# Side-chain replacements in a minibinder against a YhcH/YjgK/YiaL family protein

The target is a YhcH/YjgK/YiaL family protein from Eubacteriales.

Target sequence: MIFASTKAVACPYKYPEAIQKALDWLKDKDLASMEVGTYEIEGRDIYAMVQEVTTQPFEKRRAEKHELYLDIQYIVSGVERMGYVPYTGSEEILENPEGKDACFYTNLENEAFVDVTSGAYCIFFSNDIHRPCIAAGEPAAVKKVVLKVKEALL

Starting binder sequence: MFVDPDVPAEVAKRIVNAISNDNGYDVKGFEIYKSTDSKSDKYYVEVAQDYYVVIIEDGVHVREVEEL

Backbone model:
Amino acid sequence: MIFASTKAVACPYKYPEAIQKALDWLKDKDLASMEVGTYEIEGRDIYAMVQEVTTQPFEKRRAEKHELYLDIQYIVSGVERMGYVPYTGSEEILENPEGKDACFYTNLENEAFVDVTSGAYCIFFSNDIHRPCIAAGEPAAVKKVVLKVKEALL
Amino acid sequence: MFVDPDVPAEVAKRIVNAISNDNGYDVKGFEIYKSTDSKSDKYYVEVAQDYYVVIIEDGVHVREVEEL
């Protein structure tokens, strides 16, 4: 799990090229006015989902993990709380949709939280259980981009 | 909108209409996947941060929409 910001000073380490390509797609765009939808960056190997969501109380949000893709969850406007815990392999499965790159978990222990603001993002790898779209206070509108990067490209 | 190649176009249309009607407005940003569970005509739908299970009857009729 990485928690970072595009507004921070230059990063002292280099991301893998596929991750940097996805982050570079965010540049030189009016993301606030961009239409909700799916945008291909490198076919289905690297793509962006532009989303408008309303944050919800923690108890209404599910924790999830992916296997084929990592997530870069970038906040355009608003504040979104995201939960995180490392996958150990012993967590209780709530739902495992066969044919969708998502597994849902319940009864997590030692979950950590970050409040993600405009220009900030989290990178959740295939071993990161994450809970997006949590209200940092009252439910509020968030504009966001979820970048999907196929982990085989790393 | 992304639609898994294994999802027939008519089924995708009916899923979009069913979820839009259930929400009471035109929902955008669908991603539709066919379940690999061979026991049912089941589909998984992602719309922003929301997930749905949709069950199709007789190959085309939306029998059930359940939010996960």
């Amino acid at each position: 799990m990485i928690f970072a910001s595009t507004k921070a000073v230059a990063c002292p380490y280099k991301y893998p090229e596929a991750i940097q390509k996805a982050l570079d797609w965010l540049k030189d765009k009016d993301l606030a006015s961009m239409e909700v939808g799916t945008y291909e960056i490198e076919g289905r190997d690297i793509y962006a989902m532009v989303q408008e969501v309303t944050t919800q109380p923690f108890e209404k949000r599910r924790a999830e993990k992916h296997e084929l893709y990592l997530d870069i969850q970038y906040i355009v406007s608003g504040v979104e709380r995201m939960g995180y815990v490392p996958y150990t392999g012993s967590e209780e499965i709530l739902e495992n949709p066969e044919g969708k790159d998502a597994c849902f978990y319940t009864n997590l222990e030692n979950e950590a939280f970050v409040d993600v603001t405009s220009g900030a993002y989290c990178i959740f790898f295939s071993n990161d259980i994450h809970r997006p779209c949590i209200a940092a206070g009252e439910p509020a509108a968030v504009k966001k981009v979820v970048l999907k990067v196929k982990e085989a490209l790393l | 909108m992304f639609v898994d190649p294994d999802v027939p176009a008519e089924v995708a249309k009916r899923i979009v209409n069913a979820i839009s009607n259930d929400n009471g407005y035109d929902v955008k940003g669908f991603e539709i996947y066919k379940s690999t569970d061979s026991k049912s005509d089941k589909y998984y739908v992602e719309v922003a941060q929301d997930y749905y299970v949709v069950i199709i009857e007789d190959g085309v009729h939306v029998r059930e929409v359940e939010e996960l």

All structures and binding outcomes here are computational predictions, and none has been measured.

## Aromatic side chains and the loop beside target V36

Trial 1 makes the binder replacements Y33L and Y44F, and the pair is predicted to be deleterious relative to the starting design, which remains the reference. Y33, on the first strand, hydrogen-bonds to target R44 and rests against K100, while Y44, on the second, lies against target P97, E98 and K100. The variant cannot be placed reliably on the target. Losing a ring at 33 or either hydroxyl could matter, but the effects cannot be separated.

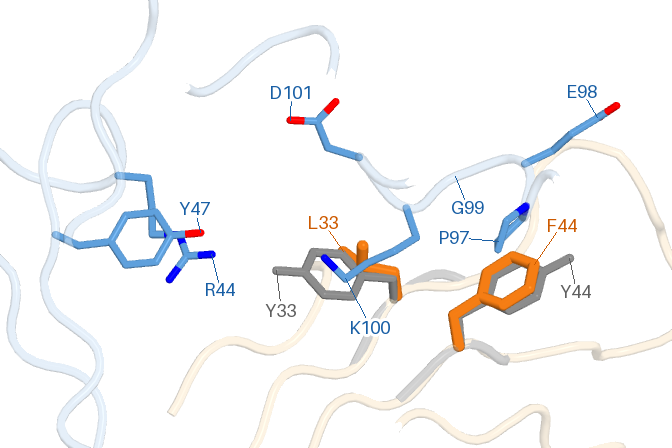
Binder Y33L and Y44F overlaid on the earlier pose, with old side chains gray, new ones orange, and target residues including R44, P97, E98 and K100 blue. Dashes in these pictures mark polar contacts in a single prediction; some don't hold up in repeat predictions, and the text doesn't count them.

In trial 2, the binder loop replacement G29Q is predicted to be beneficial. Glycine only grazes target V36, whereas glutamine packs against it and hydrogen-bonds to the backbone of target E52. Binder D26 and K28 also settle against V36, and K28 forms a salt bridge with target E35, although binder A48 eases away from target Q51. The added side chain probably anchors the whole loop. This variant becomes the reference.

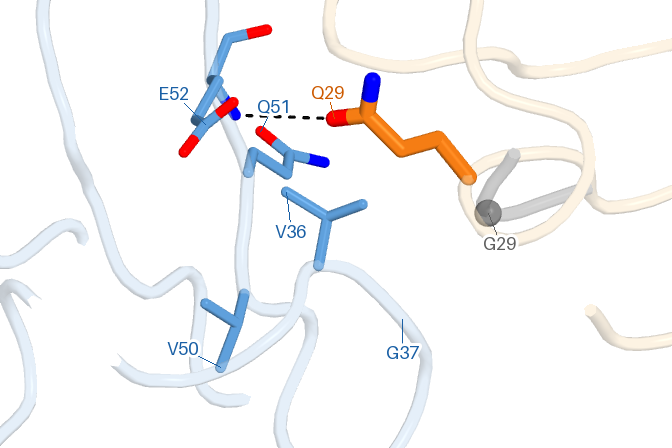
Binder G29Q beside target V36, G37 and E52.

## Around target E64, Q51 and K100

Trial 3 puts Y51L on the binder's third strand and is predicted to be damaging. Tyrosine hydrogen-bonds to target E64 and packs against E64 and F104. Leucine touches target R62, K100 and F104, but has no polar group to offer E64. Despite new hydrogen bonds elsewhere, binder E31 and Y33 lose their polar links to target R44, and binder E46 ends up near the like-charged E64. The missing bond to E64 is a plausible cause, and Y51 stays.

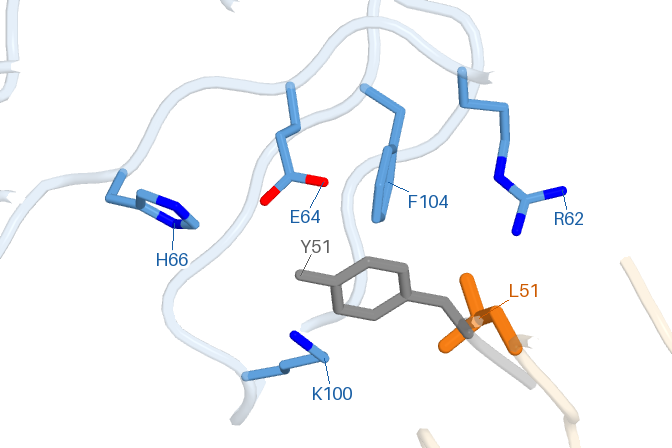
Binder Y51L with target R62, E64, K100 and F104.

Q49R, in a binder loop, is predicted to be deleterious in trial 4. Glutamine hydrogen-bonds to target Q51 and fits against V53, P132, C133 and K144. Arginine keeps the backbone bond to target R61 and gains salt bridges with target E64 and D71, but gives up the Q51 bond and much of the packing. It also brings a positive charge close to target K144. These costs appear to outweigh the new ion pairs, and the replacement is dropped.

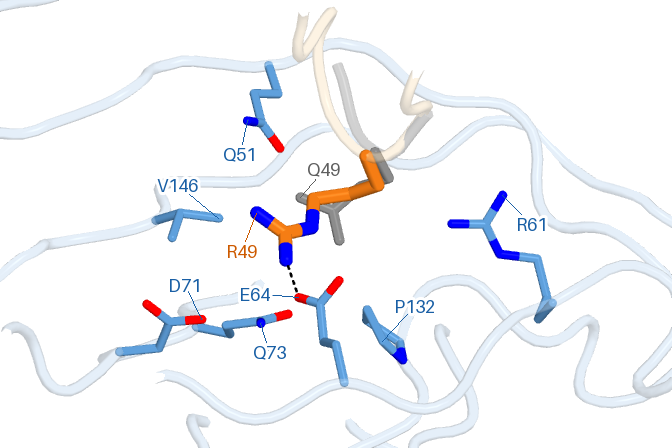
Binder Q49R among target Q51, R61, E64 and D71.

Trial 5 introduces E46P on the binder's second strand, which is predicted to be severely damaging. Glutamate lies against target K100 and forms a salt bridge with it; with proline, no dependable binding arrangement emerges. Proline removes both the charge and the backbone NH used in strand pairing, so it may disturb the binder's sheet as well as the interface. E46 is retained.

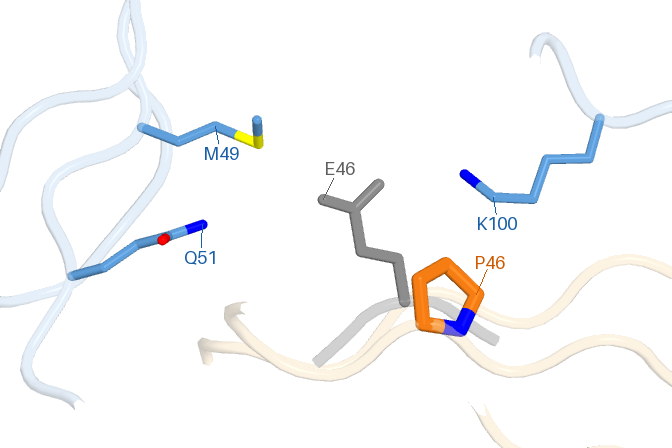
Binder E46P near target M49, Q51 and K100.

## The loops facing target E35, V36 and R44

The binder replacements D26A and Q29M, combined in trial 6, are predicted to be strongly deleterious. In the reference, both loop residues lean on target V36, and Q29 bonds to the backbone of target E52. The variant's position on the target is uncertain. Methionine lacks glutamine's amide and alanine has little reach, so either could loosen the loop. Neither is kept.

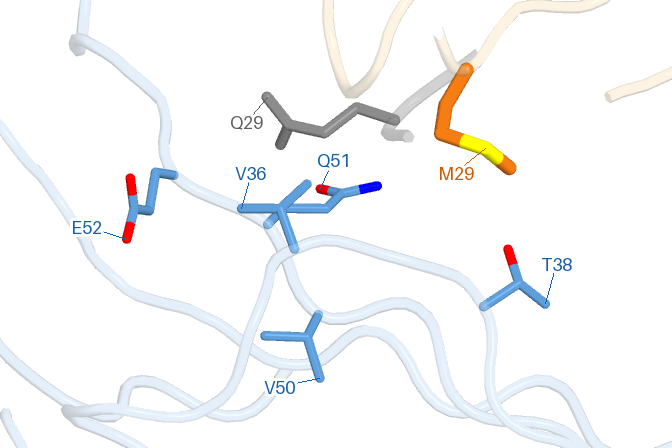
Binder Q29M with target V36, Q51 and E52.

Trial 7 pairs F2E with K28F in the binder, and this is predicted to be highly damaging. F2 normally rests on target R44, while K28 pairs with target E35 and touches V36. Glutamate might seem a natural partner for R44, but no credible complex is obtained to support that. Removing the ring at 2, the positive charge at 28, or both may be responsible, and the reference stands.

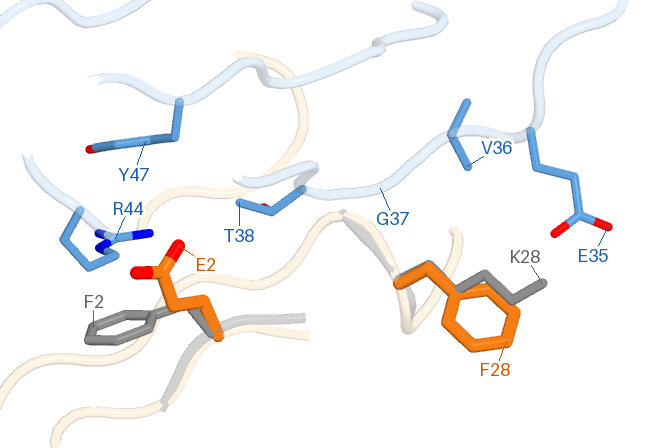
Binder F2E and K28F overlaid on the earlier pose, near target E35, V36 and R44.

In trial 8, binder Q29D alone is predicted to be deleterious. Aspartate still touches target V36 but loses the hydrogen bond to the E52 backbone. Further off, binder E31 lets go of target T38 and M49, and binder S35 of the target E98 backbone. Aspartate is shorter than glutamine and its charged side chain cannot donate a hydrogen bond, which suggests that reach and the amide matter here. Q29 stays.

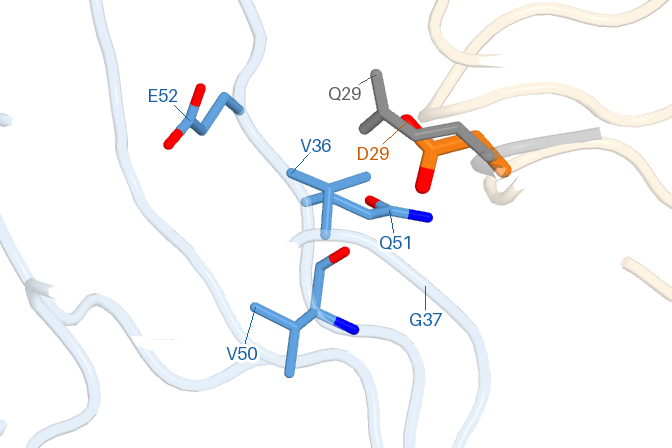
Binder Q29D beside target V36, V50 and E52.

## The binder's third strand and the surrounding loops

Trial 9 tries Y51H in the binder, and the replacement is predicted to be advantageous. Histidine preserves the hydrogen bond to target E64 and the packing against F104, while binder E31 loses its bond to target T38. Taken with the leucine result, this suggests that the site suits a ring able to hydrogen-bond, although the contacts do not explain why histidine outdoes tyrosine. H51 enters the reference.

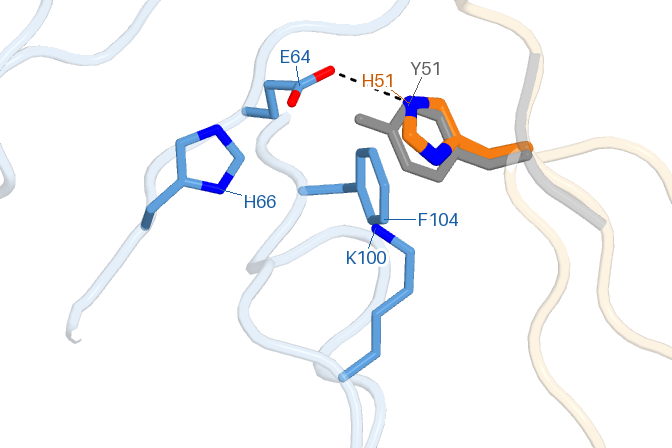
Binder Y51H with target E64, H66 and F104.

Together, the binder loop replacements K28R and A48K in trial 10 are predicted to be strongly deleterious. K28 has a salt bridge with target E35, and A48 only brushes target Q51, E52 and V53. The variant yields no trustworthy pose. Arginine conserves the charge at 28, whereas lysine adds bulk and charge at 48, but this trial alone cannot assign the blame. The pair is set aside.

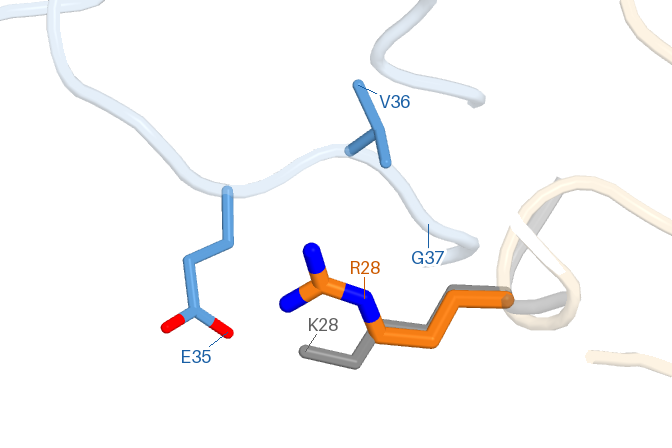
Binder K28R overlaid on the earlier pose, beside target E35, V36 and G37.

Trial 11 combines F2W and Q49G, both in binder loops, and is predicted to be beneficial. Tryptophan takes over the packing against target R44, and binder E31 regains its hydrogen bond to target T38. Glycine gives up glutamine's side-chain contacts, including the bond to target Q51, yet keeps the backbone bond to target R61. A broader ring may cover the arginine better, or glycine may relax the turn; neither is tested alone. Both are carried forward.

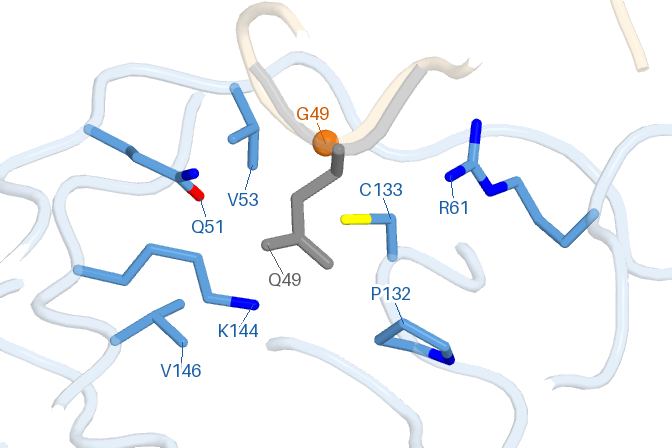
Binder Q49G near target Q51, V53, R61 and C133.

## Partners of target E35, R44 and K100

In trial 12, binder K28E with E46D is predicted to be severely damaging. The original residues form salt bridges with target E35 and K100, respectively, and the variant cannot be positioned with confidence. Reversing the charge at 28 would set an acid against E35, while shortening the acid at 46 could leave K100 out of reach. Either might account for the result, and both are discarded.

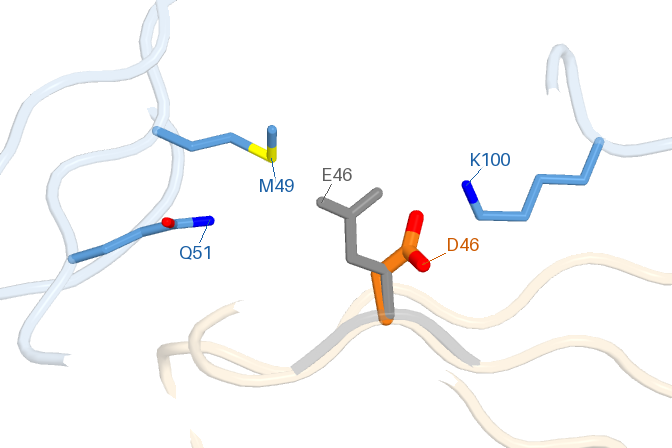
Binder E46D overlaid on the earlier pose, with target M49, Q51 and K100.

Binder W2Y is predicted to be neutral in trial 13. Tyrosine lies against target R44 as tryptophan does, consistent with either flat ring being a suitable surface for the arginine. With no clear gain, the reference keeps W2.

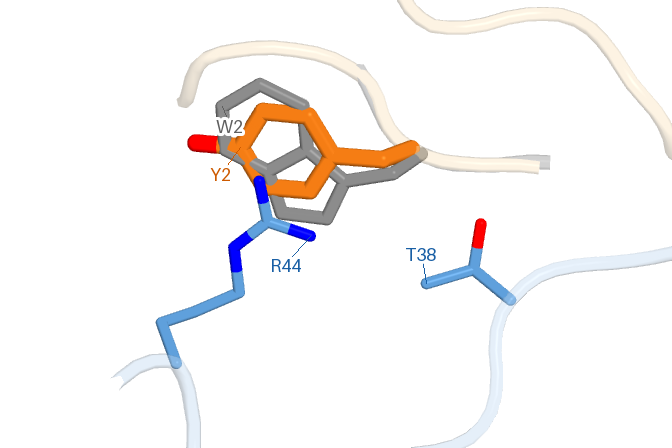
Binder W2Y beside target T38 and R44.

Trial 14 makes E31D on the binder's first strand and D37Y in the following loop, a combination predicted to be highly deleterious. E31 hydrogen-bonds to target T38, pairs with R44 and packs against M49, whereas D37 sits near the like-charged target E98. Although tyrosine would remove that repulsion, no reliable complex results. The shorter acid at 31 may miss its partners, or the bulky ring may upset the loop. The reference is unchanged.

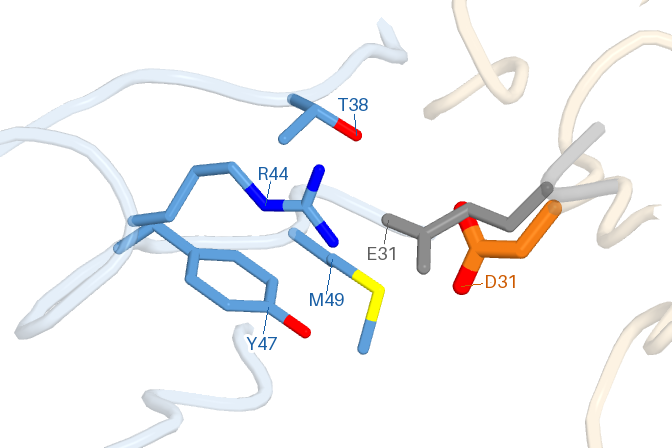
Binder E31D with target T38, R44 and M49.

## The patches around target V36 and E95

Trial 15 joins Q29V with L68Y at the binder's C-terminus and is predicted to be strongly damaging. Tyrosine keeps leucine's packing against target E95 and F104, and adds contact with P97 and a hydrogen bond to K100. Valine, however, has no lasting contact with the target. Binder F30 now meets target V36, G37 and M49, while binder D26, K28 and E31 lose their respective packing with V36, salt bridge with E35 and bond with T38. Disruption around position 29 probably outweighs any gain at the terminus, though neither replacement is isolated. Neither is retained.

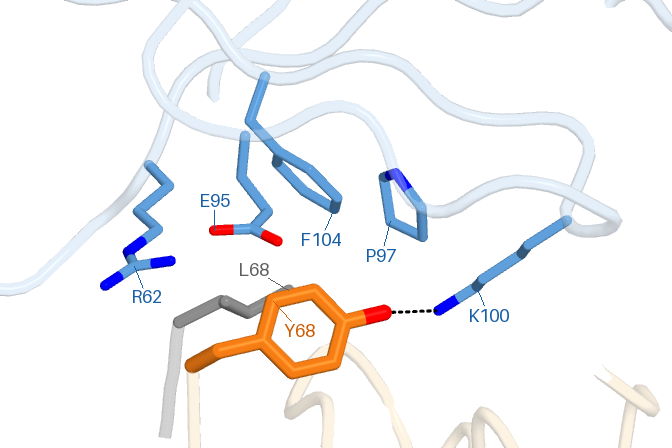
Binder L68Y among target E95, P97, K100 and F104.

In trial 16, binder K28R and E66R together are predicted to be advantageous. R28 maintains the salt bridge with target E35 and the packing against V36. On the fourth strand, E66 has no stable target partner, whereas R66 forms a salt bridge with target E95. Binder T36 loses its packing against target E98. The new ion pair is a plausible source of the gain, but R28 may contribute, and both join the reference. Since K28R is accommodated here, A48K looks the likelier problem in trial 10.

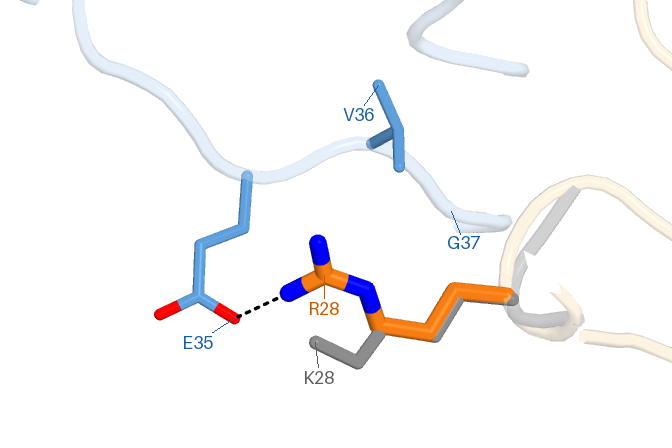
Binder K28R facing target E35, V36 and G37.

Trial 17 places V53A on the binder's third strand, and it is predicted to be tolerated, with essentially no change. Valine only skims target E95, and alanine makes no persistent contact. Binder L68 also slips off E95, so this light packing seems to contribute little. The reference keeps V53.

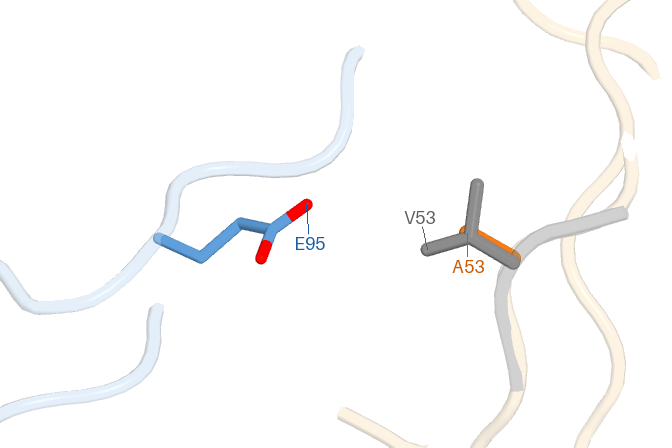
Binder V53A near target E95.

## The whole interface

The best design overall comes from trial 16 and carries F2W, K28R, G29Q, Q49G, Y51H and E66R. Its interface is modelled with confidence, and it is predicted to bind far better than the starting design.

Final binder sequence: MWVDPDVPAEVAKRIVNAISNDNGYDVRQFEIYKSTDSKSDKYYVEVAGDHYVVIIEDGVHVREVREL

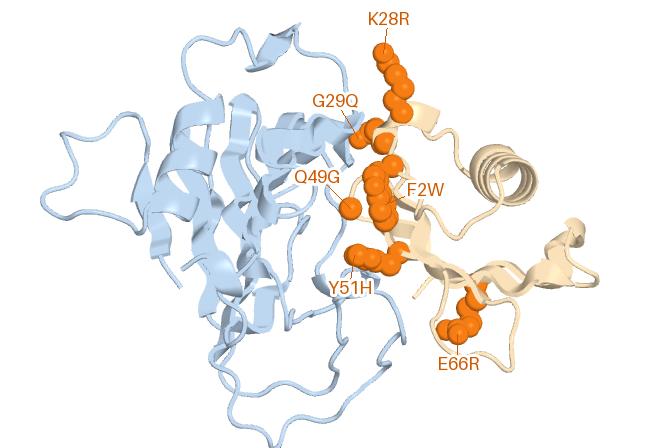
The final complex, with the target pale blue, the binder pale orange, and side chains that differ from the start as orange spheres.

The predictions favor a binder that matches this target's scattered charges locally. Positive side chains at binder positions 28 and 66 meet target E35 and E95, while binder E31, E46 and D50 meet target R44, K100 and R61. They also favor glutamine at 29 to reach the target E52 backbone, a hydrogen-bonding ring at 51, preferably histidine, for target E64 and F104, and an aromatic ring at 2 against target R44. Binder Y33, S35, T36 and Y44 hold the target loop from P97 to K100. At binder position 49, glycine can supply the backbone bond to target R61, at least alongside W2.

Among single replacements, the predictions disfavor aspartate at 29, proline at 46, arginine at 49 and leucine at 51. Paired replacements warn less directly against shortening the acids at 31 and 46, removing the positive charge at 28, placing lysine at 48 or a hydrophobic residue at 29, and replacing Y33 and Y44 together. New contacts appear most useful when they leave the existing hydrogen bonds and salt bridges in place.